Designing a minibinder against a GNAT family acetyltransferase

The target is an acetyltransferase (GNAT) family protein from Nocardiopsaceae.

Target sequence: MGSSGAAKALSAVELVRLDGGGPGVRELREEVLRHRLGPGQSRFARPAAHTLPRADADPGRTPFAVVHEGRAVGFGILDRGGYLKEVADAPEESVLLRAFYIAPHWQGRGLGRAACAALPRLAGAVAPGATAVLLTVNRENHVARRAYLASGFADTGRVYSGGDAGPQDVLVRAVPDRRRARPGAEEGADRRGRVWSSGPPEAGAGTVPAGRGRTRSTEDEERSL

Starting minibinder: MKKLIEKIGLNKKELEEIESMIKEGKDREGVFDKLMDIFFDKAEESGKFDKKKLKYLVKLFKQ

Modelled complex:
Amino acid sequence: MGSSGAAKALSAVELVRLDGGGPGVRELREEVLRHRLGPGQSRFARPAAHTLPRADADPGRTPFAVVHEGRAVGFGILDRGGYLKEVADAPEESVLLRAFYIAPHWQGRGLGRAACAALPRLAGAVAPGATAVLLTVNRENHVARRAYLASGFADTGRVYSGGDAGPQDVLVRAVPDRRRARPGAEEGADRRGRVWSSGPPEAGAGTVPAGRGRTRSTEDEERSL
Amino acid sequence: MKKLIEKIGLNKKELEEIESMIKEGKDREGVFDKLMDIFFDKAEESGKFDKKKLKYLVKLFKQ
């Protein structure tokens, strides 16, 4: 059954922008504002109640809900600014994923991996010309790091140390470059890493997905992919 | 950055944290992220959230 719970659920995630006035956006915003992250008091993860208002105040930040079966099961922010200059080879062609999490009740079901697979399309929509999505993850958070790598991110080899959360590995996921699909299709273009080909960048400061309010991405750690 | 620090109203401990980050050479974005953490922590403690002030602080930082 392609729509059996596990396999179909992995493919049935939408990323819905929360900065617009589309149908259901108000309800989704209310849902993410009610998210409660794990009870651990030393957690670095910050819920949408803290990060969504900051995104609302910053035109360079596009908040989104991870939607599964009509419900906001997660949240994240695509940042067109921030510390991209510190971690990206081409900051103007990159976006930074921040504040990303799957709410605890929904973890362990592949929804984080499905959300990561949907990121390139959202990145292209919020930042035309984007060829890469970047994030940072605390290098001691081996579980989250492995989960991002299993979800289509690659290790750039760069380390970001700009914030107060210690060193973080910079990971990248390619956004297919529609401009490179040339008319007449000379297929000589290198398909691997055409967006990301060299040079480790410096790690980004205080990245929310891994370095600050969300250093323990419970979606990836508890799922164990 | 100086105006941002003044507008947030840091106590002595918070100011020492920010000054320490600057002394360590943390980048401007990292310092601002910490300042925003403090801003939101204060809003949560007081039960009062000033959306207009937040927007002003973000604009001031991005100049």

All structures and binding effects described here are predicted by computation, and none has been measured.

Round 1 applies K26S and V58Y to the starting design, our first template. The modelled interface deteriorates sharply, with no reliable pose. In the template, loop residue Lys26 hydrogen-bonds to the target's backbone at Ser161 and Gly163, while Val58 in helix 4 rests against the target's Ala57 and Asp58. Serine may be too short or tyrosine too bulky, but the effects cannot be separated.

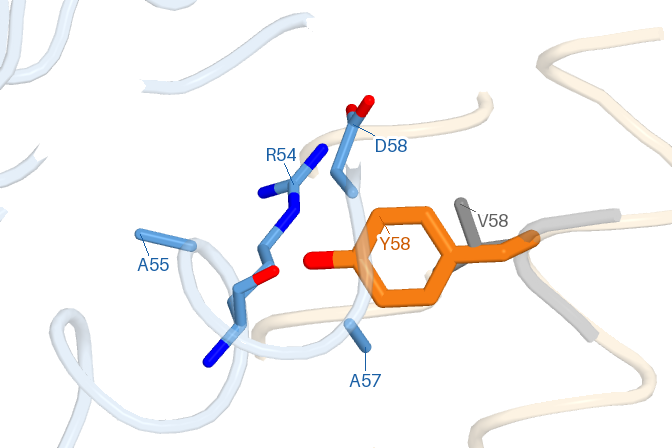
V58Y overlaid on the template's pose near target Arg54, Ala57 and Asp58, with the old side chain gray, the new one orange and target residues blue. In every panel, a dashed line is a polar contact in that particular model; some don't hold up in repeat predictions, and the text doesn't count them.

Round 2 makes the loop substitution F49L, which is expected to help. Leucine lies against the target's Pro53, as phenylalanine did, and the binder's Lys55 gains contact with the target's Ala57. The smaller hydrophobic side chain may let helix 4 settle more snugly. This becomes the template.

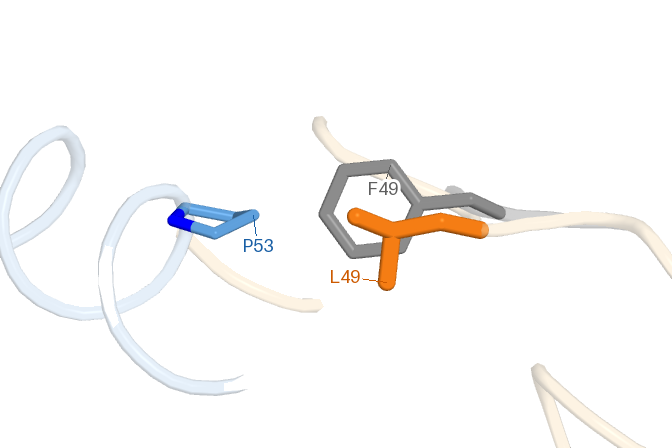
F49L beside target Pro53.

Round 3 combines D33E and F40M in helix 3, and the modelled interface improves. Asp33 forms salt bridges with the target's Arg54 and Arg98; glutamate, one carbon longer, reaches Arg61 as well. Flexible Met40 covers the same target residues as phenylalanine: His50, Pro53 and Arg54. The extra bridge is a plausible cause, though neither substitution is tested alone. Both are carried forward.

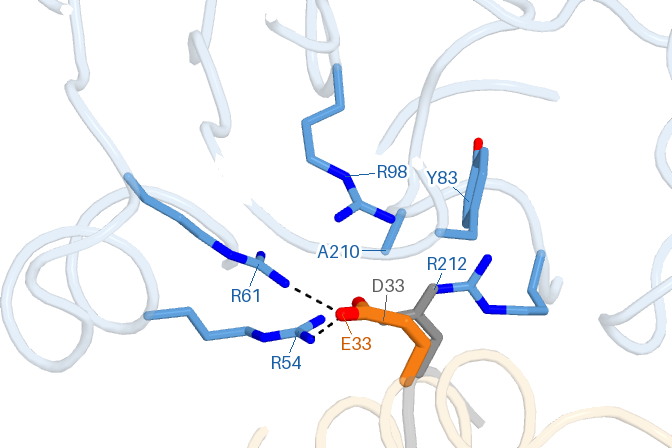
D33E among target Arg54, Arg61 and Arg98.

In round 4, E29R and D41E, also in helix 3, give a variant expected to be a much weaker binder, with no dependable pose. The template's Glu29 lies against the target's Gly82 and Tyr83, and its Asp41 pairs with the target's Arg46. Adding positive charge near the target's arginines may be costly, as may lengthening the acid at 41.

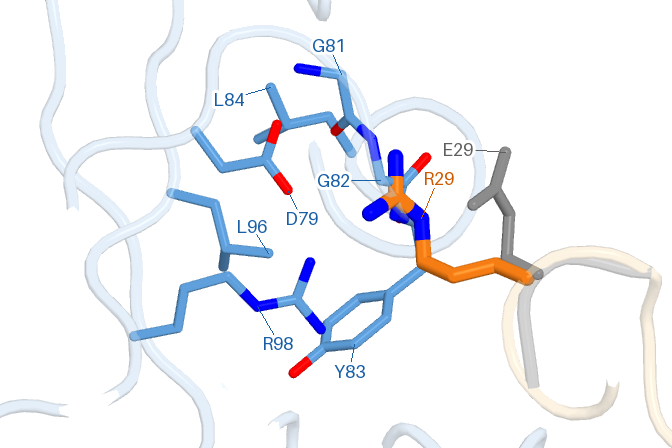
E29R overlaid on the template's pose near target Gly82, Tyr83 and Arg98.

Round 5 changes neighbouring loop residues with K26T and D27Y. The result is far inferior by the score and cannot be placed with confidence. Lys26 and Asp27 together hold the target's loop from Tyr160 to Gly163, with Asp27 hydrogen-bonding to Tyr160 and Gly162. As in round 1, losing the long lysine is a suspect, but again it is not the only change.

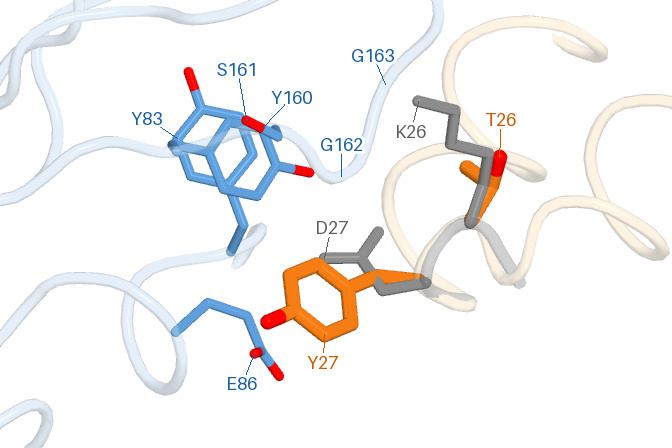
K26T and D27Y overlaid on the template's pose near target Glu86 and the Tyr160 to Gly163 loop.

With E29D and E33K in round 6, the modelled interface deteriorates greatly. The binder adopts a different pose, in which Asp29 has no lasting contact and Lys33 only grazes the target's Glu30. Reversing the charge that paired with three target arginines probably drives it from its site, though the shortening at 29 may contribute.

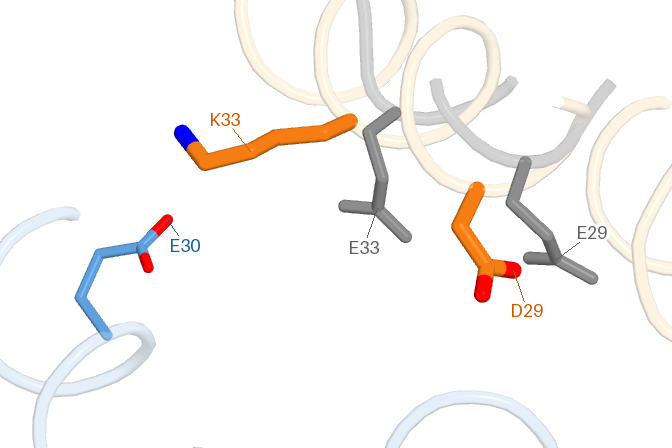
E33K and E29D near target Glu30, with the template overlaid on the variant's pose.

Round 7 tests E29L alone, and it is expected to hurt badly. Leucine touches the target's Gly82 and Tyr83 just as glutamate does, so the contacts do not explain the loss. Simply covering these residues appears insufficient; glutamate's particular combination of charge and length may matter.

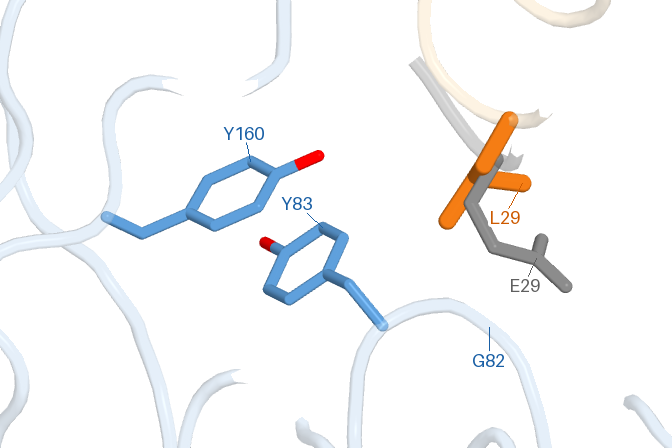
E29L beside target Gly82, Tyr83 and Tyr160.

Round 8 introduces M21H and E33D, and the variant is inferior by the score. Met21 in helix 2 touches the target's Gly163 and Asp164, whereas histidine touches only Asp164. Asp33 keeps all three arginine bridges here but sits near the target's like-charged Glu202. Either change could be responsible, and the retained bridges caution against explaining round 3 by reach alone.

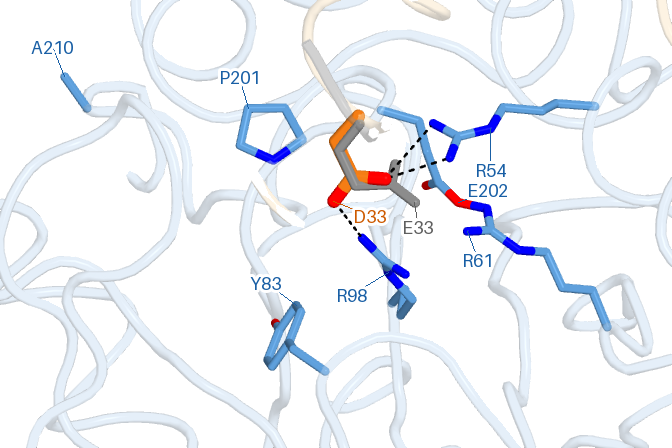
E33D near target Arg54, Arg61, Arg98 and Glu202.

Round 9 brings together M21I, E29D and E33M. A far weaker binder is expected, and no trustworthy pose emerges. Uncharged methionine cannot replace Glu33's salt bridges, which is a likely cause. Branched Ile21 and shorter Asp29 may also fit poorly against the target loops their predecessors touch.

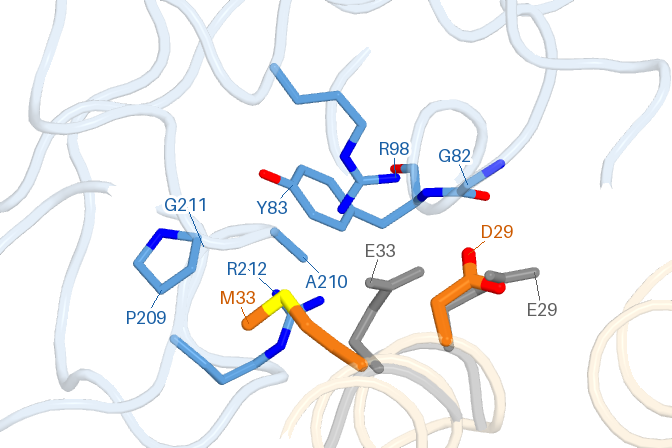
E33M and E29D overlaid on the template's pose near target Gly82, Tyr83 and Arg98.

In round 10, K7I, D27S and E44L make a design that is superior by the score. Position 7 in helix 1 has no lasting target contact before or after. Ser27 gives up aspartate's contacts with the target's Tyr160 and Gly162, but turns a close approach of like charges with the target's Glu86 into a hydrogen bond. In helix 3, Leu44 packs against the target's His50, which glutamate only brushed, and the binder's Asp41 gains a hydrogen bond to that histidine. Less repulsion and better packing may both contribute. All three substitutions enter the template.

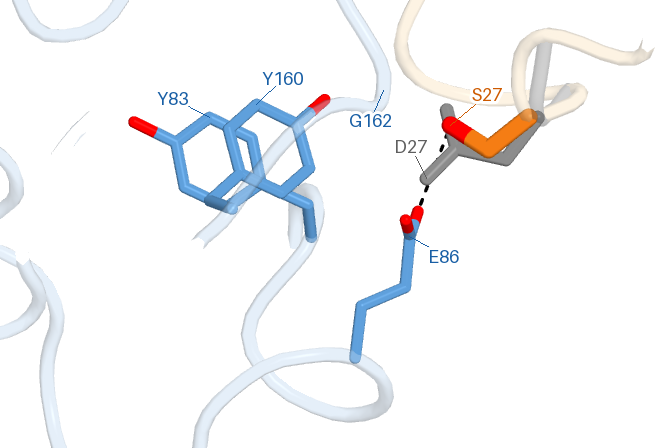
D27S near target Glu86, Tyr160 and Gly162.

Round 11 pairs E29Y with F61H and is expected to hurt. Tyr29 keeps the contacts with the target's Gly82 and Tyr83, hydrogen-bonds to its Arg61 and removes a like charge near its Glu86. These apparent gains leave the result unexplained. The binder's position 61, in helix 4, makes no lasting target contact with either side chain, so any effect there may act through the fold.

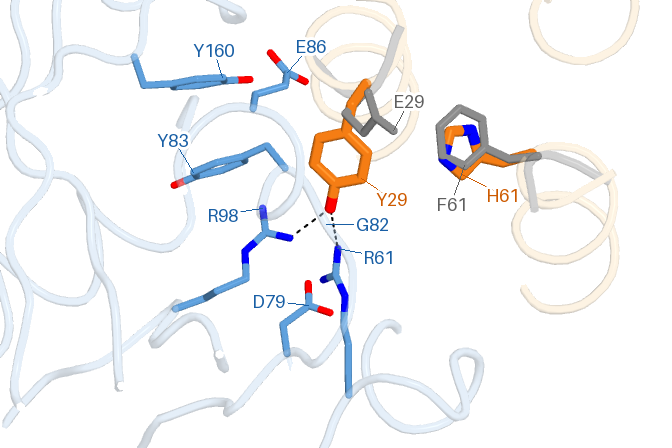
E29Y and F61H, with target Arg61, Gly82, Tyr83 and Glu86.

Round 12 makes the single helix 3 substitution K34Y, and the modelled interface deteriorates. Lysine forms a salt bridge with the target's Asp164, while tyrosine merely leans against it. Contacts gained elsewhere, including a bridge from the binder's Asp37 to the target's Arg54, do not compensate. This suggests that positive charge matters at 34.

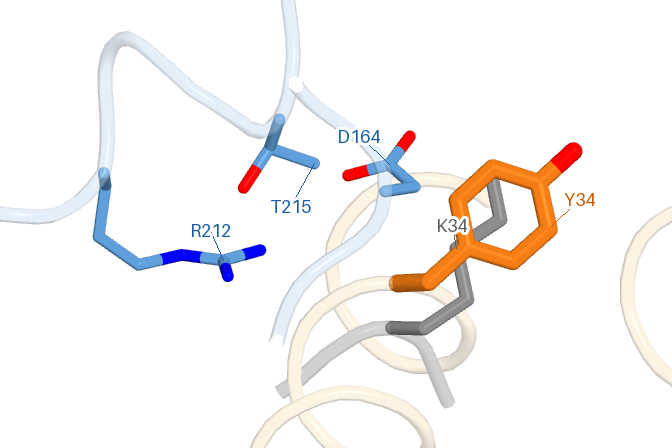
K34Y beside target Asp164.

Round 13 applies E29D, G30V and D41S, all in helix 3, and the variant is far inferior by the score. Asp29 loses contact with the target's Gly82 and Tyr83 yet stays near its Glu86. Ser41 still hydrogen-bonds to the target's His50 but loses the bridge to Arg46. Val30 presses on the target's Tyr160 and Gly162, which glycine scarcely touched, while the binder's Met21 and Lys26 lose packing on that loop. The added bulk may push the loop away, though all three changes are suspects.

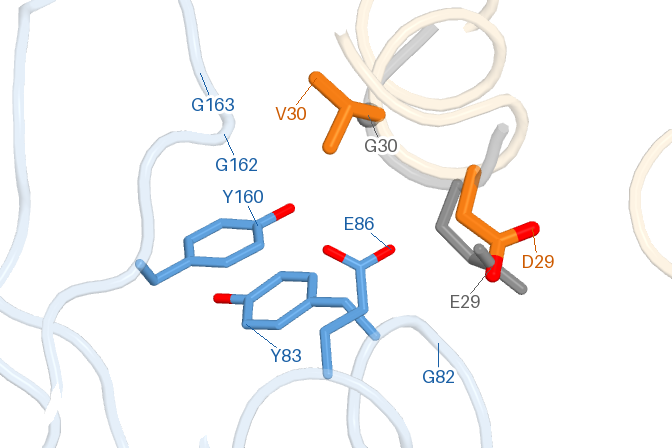
E29D and G30V near target Gly82, Tyr83, Tyr160 and Gly162.

For round 14, the substitutions are M40N, L44Q and K62L. They are expected to hurt severely, and the pose becomes uncertain. Polar amides replace the hydrophobic side chains covering the target's His50, Pro53 and Arg54, while leucine in helix 4 cannot keep Lys62's salt bridge to the target's Asp58. Both kinds of loss plausibly matter.

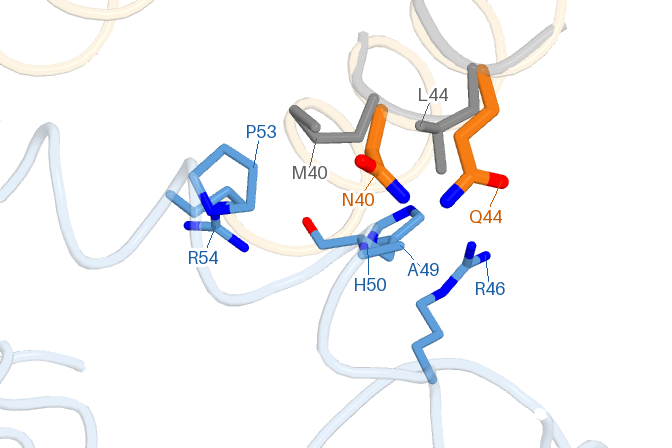
M40N and L44Q overlaid on the template's pose near target His50, Pro53 and Arg54.

Round 15 tries E29Y, V31T and M36E in helix 3. The design is expected to be a much weaker binder and has no convincing pose. Besides replacing Glu29, it adds polarity at Val31, which just brushes the target's Gly162, and removes Met36's packing against the target's Arg54. Glutamate could in principle pair with that arginine, but it may be unfavorable so near the binder's own acids. No single cause is isolated.

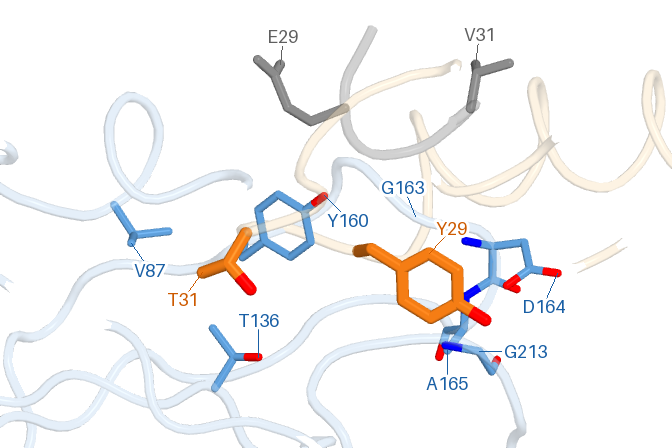
E29Y and V31T overlaid on the template's pose near target Tyr160, Gly163 and Asp164.

The best design is the round 10 template, carrying K7I, D27S, D33E, F40M, E44L and F49L. It has a confidently modelled interface and is expected to be a far stronger binder than the starting design.

Final sequence: MKKLIEIIGLNKKELEEIESMIKEGKSREGVFEKLMDIFMDKALESGKLDKKKLKYLVKLFKQ

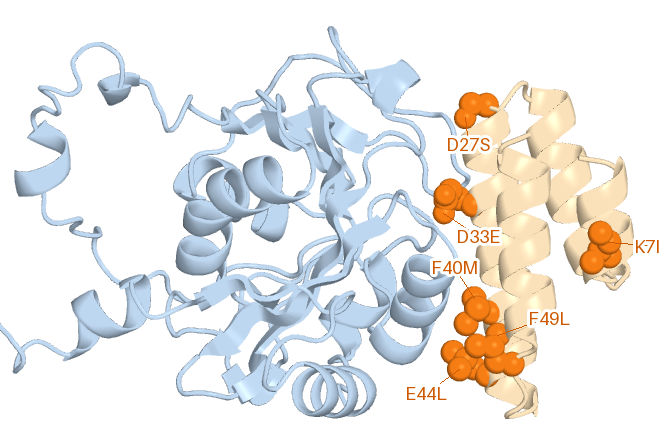
The final complex, with the target pale blue, the binder pale orange and side chains that differ from the start as orange spheres.

Against this target, the predictions favor an acidic face on binder helix 3: Glu33 for the target's Arg54, Arg61 and Arg98, and Asp37 and Asp41 for its Arg46. Beside these belong aliphatic or methionine side chains at 36, 40, 44 and 49, covering the target's His50, Pro53 and Arg54. Lys34 and Lys62 complement the target's Asp164 and Asp58. Met21 and Lys26 hold the target's glycine-rich loop, and a small, neutral hydrogen-bonding residue at 27 appears to suit its Glu86.

The predictions argue against replacing Glu29 or Lys34, the two positions where a lone substitution is expected to hurt. On the weaker evidence of combined substitutions, they also disfavor removing the negative charge at 33, shortening Lys26, adding bulk at Gly30 and making the hydrophobic patch polar.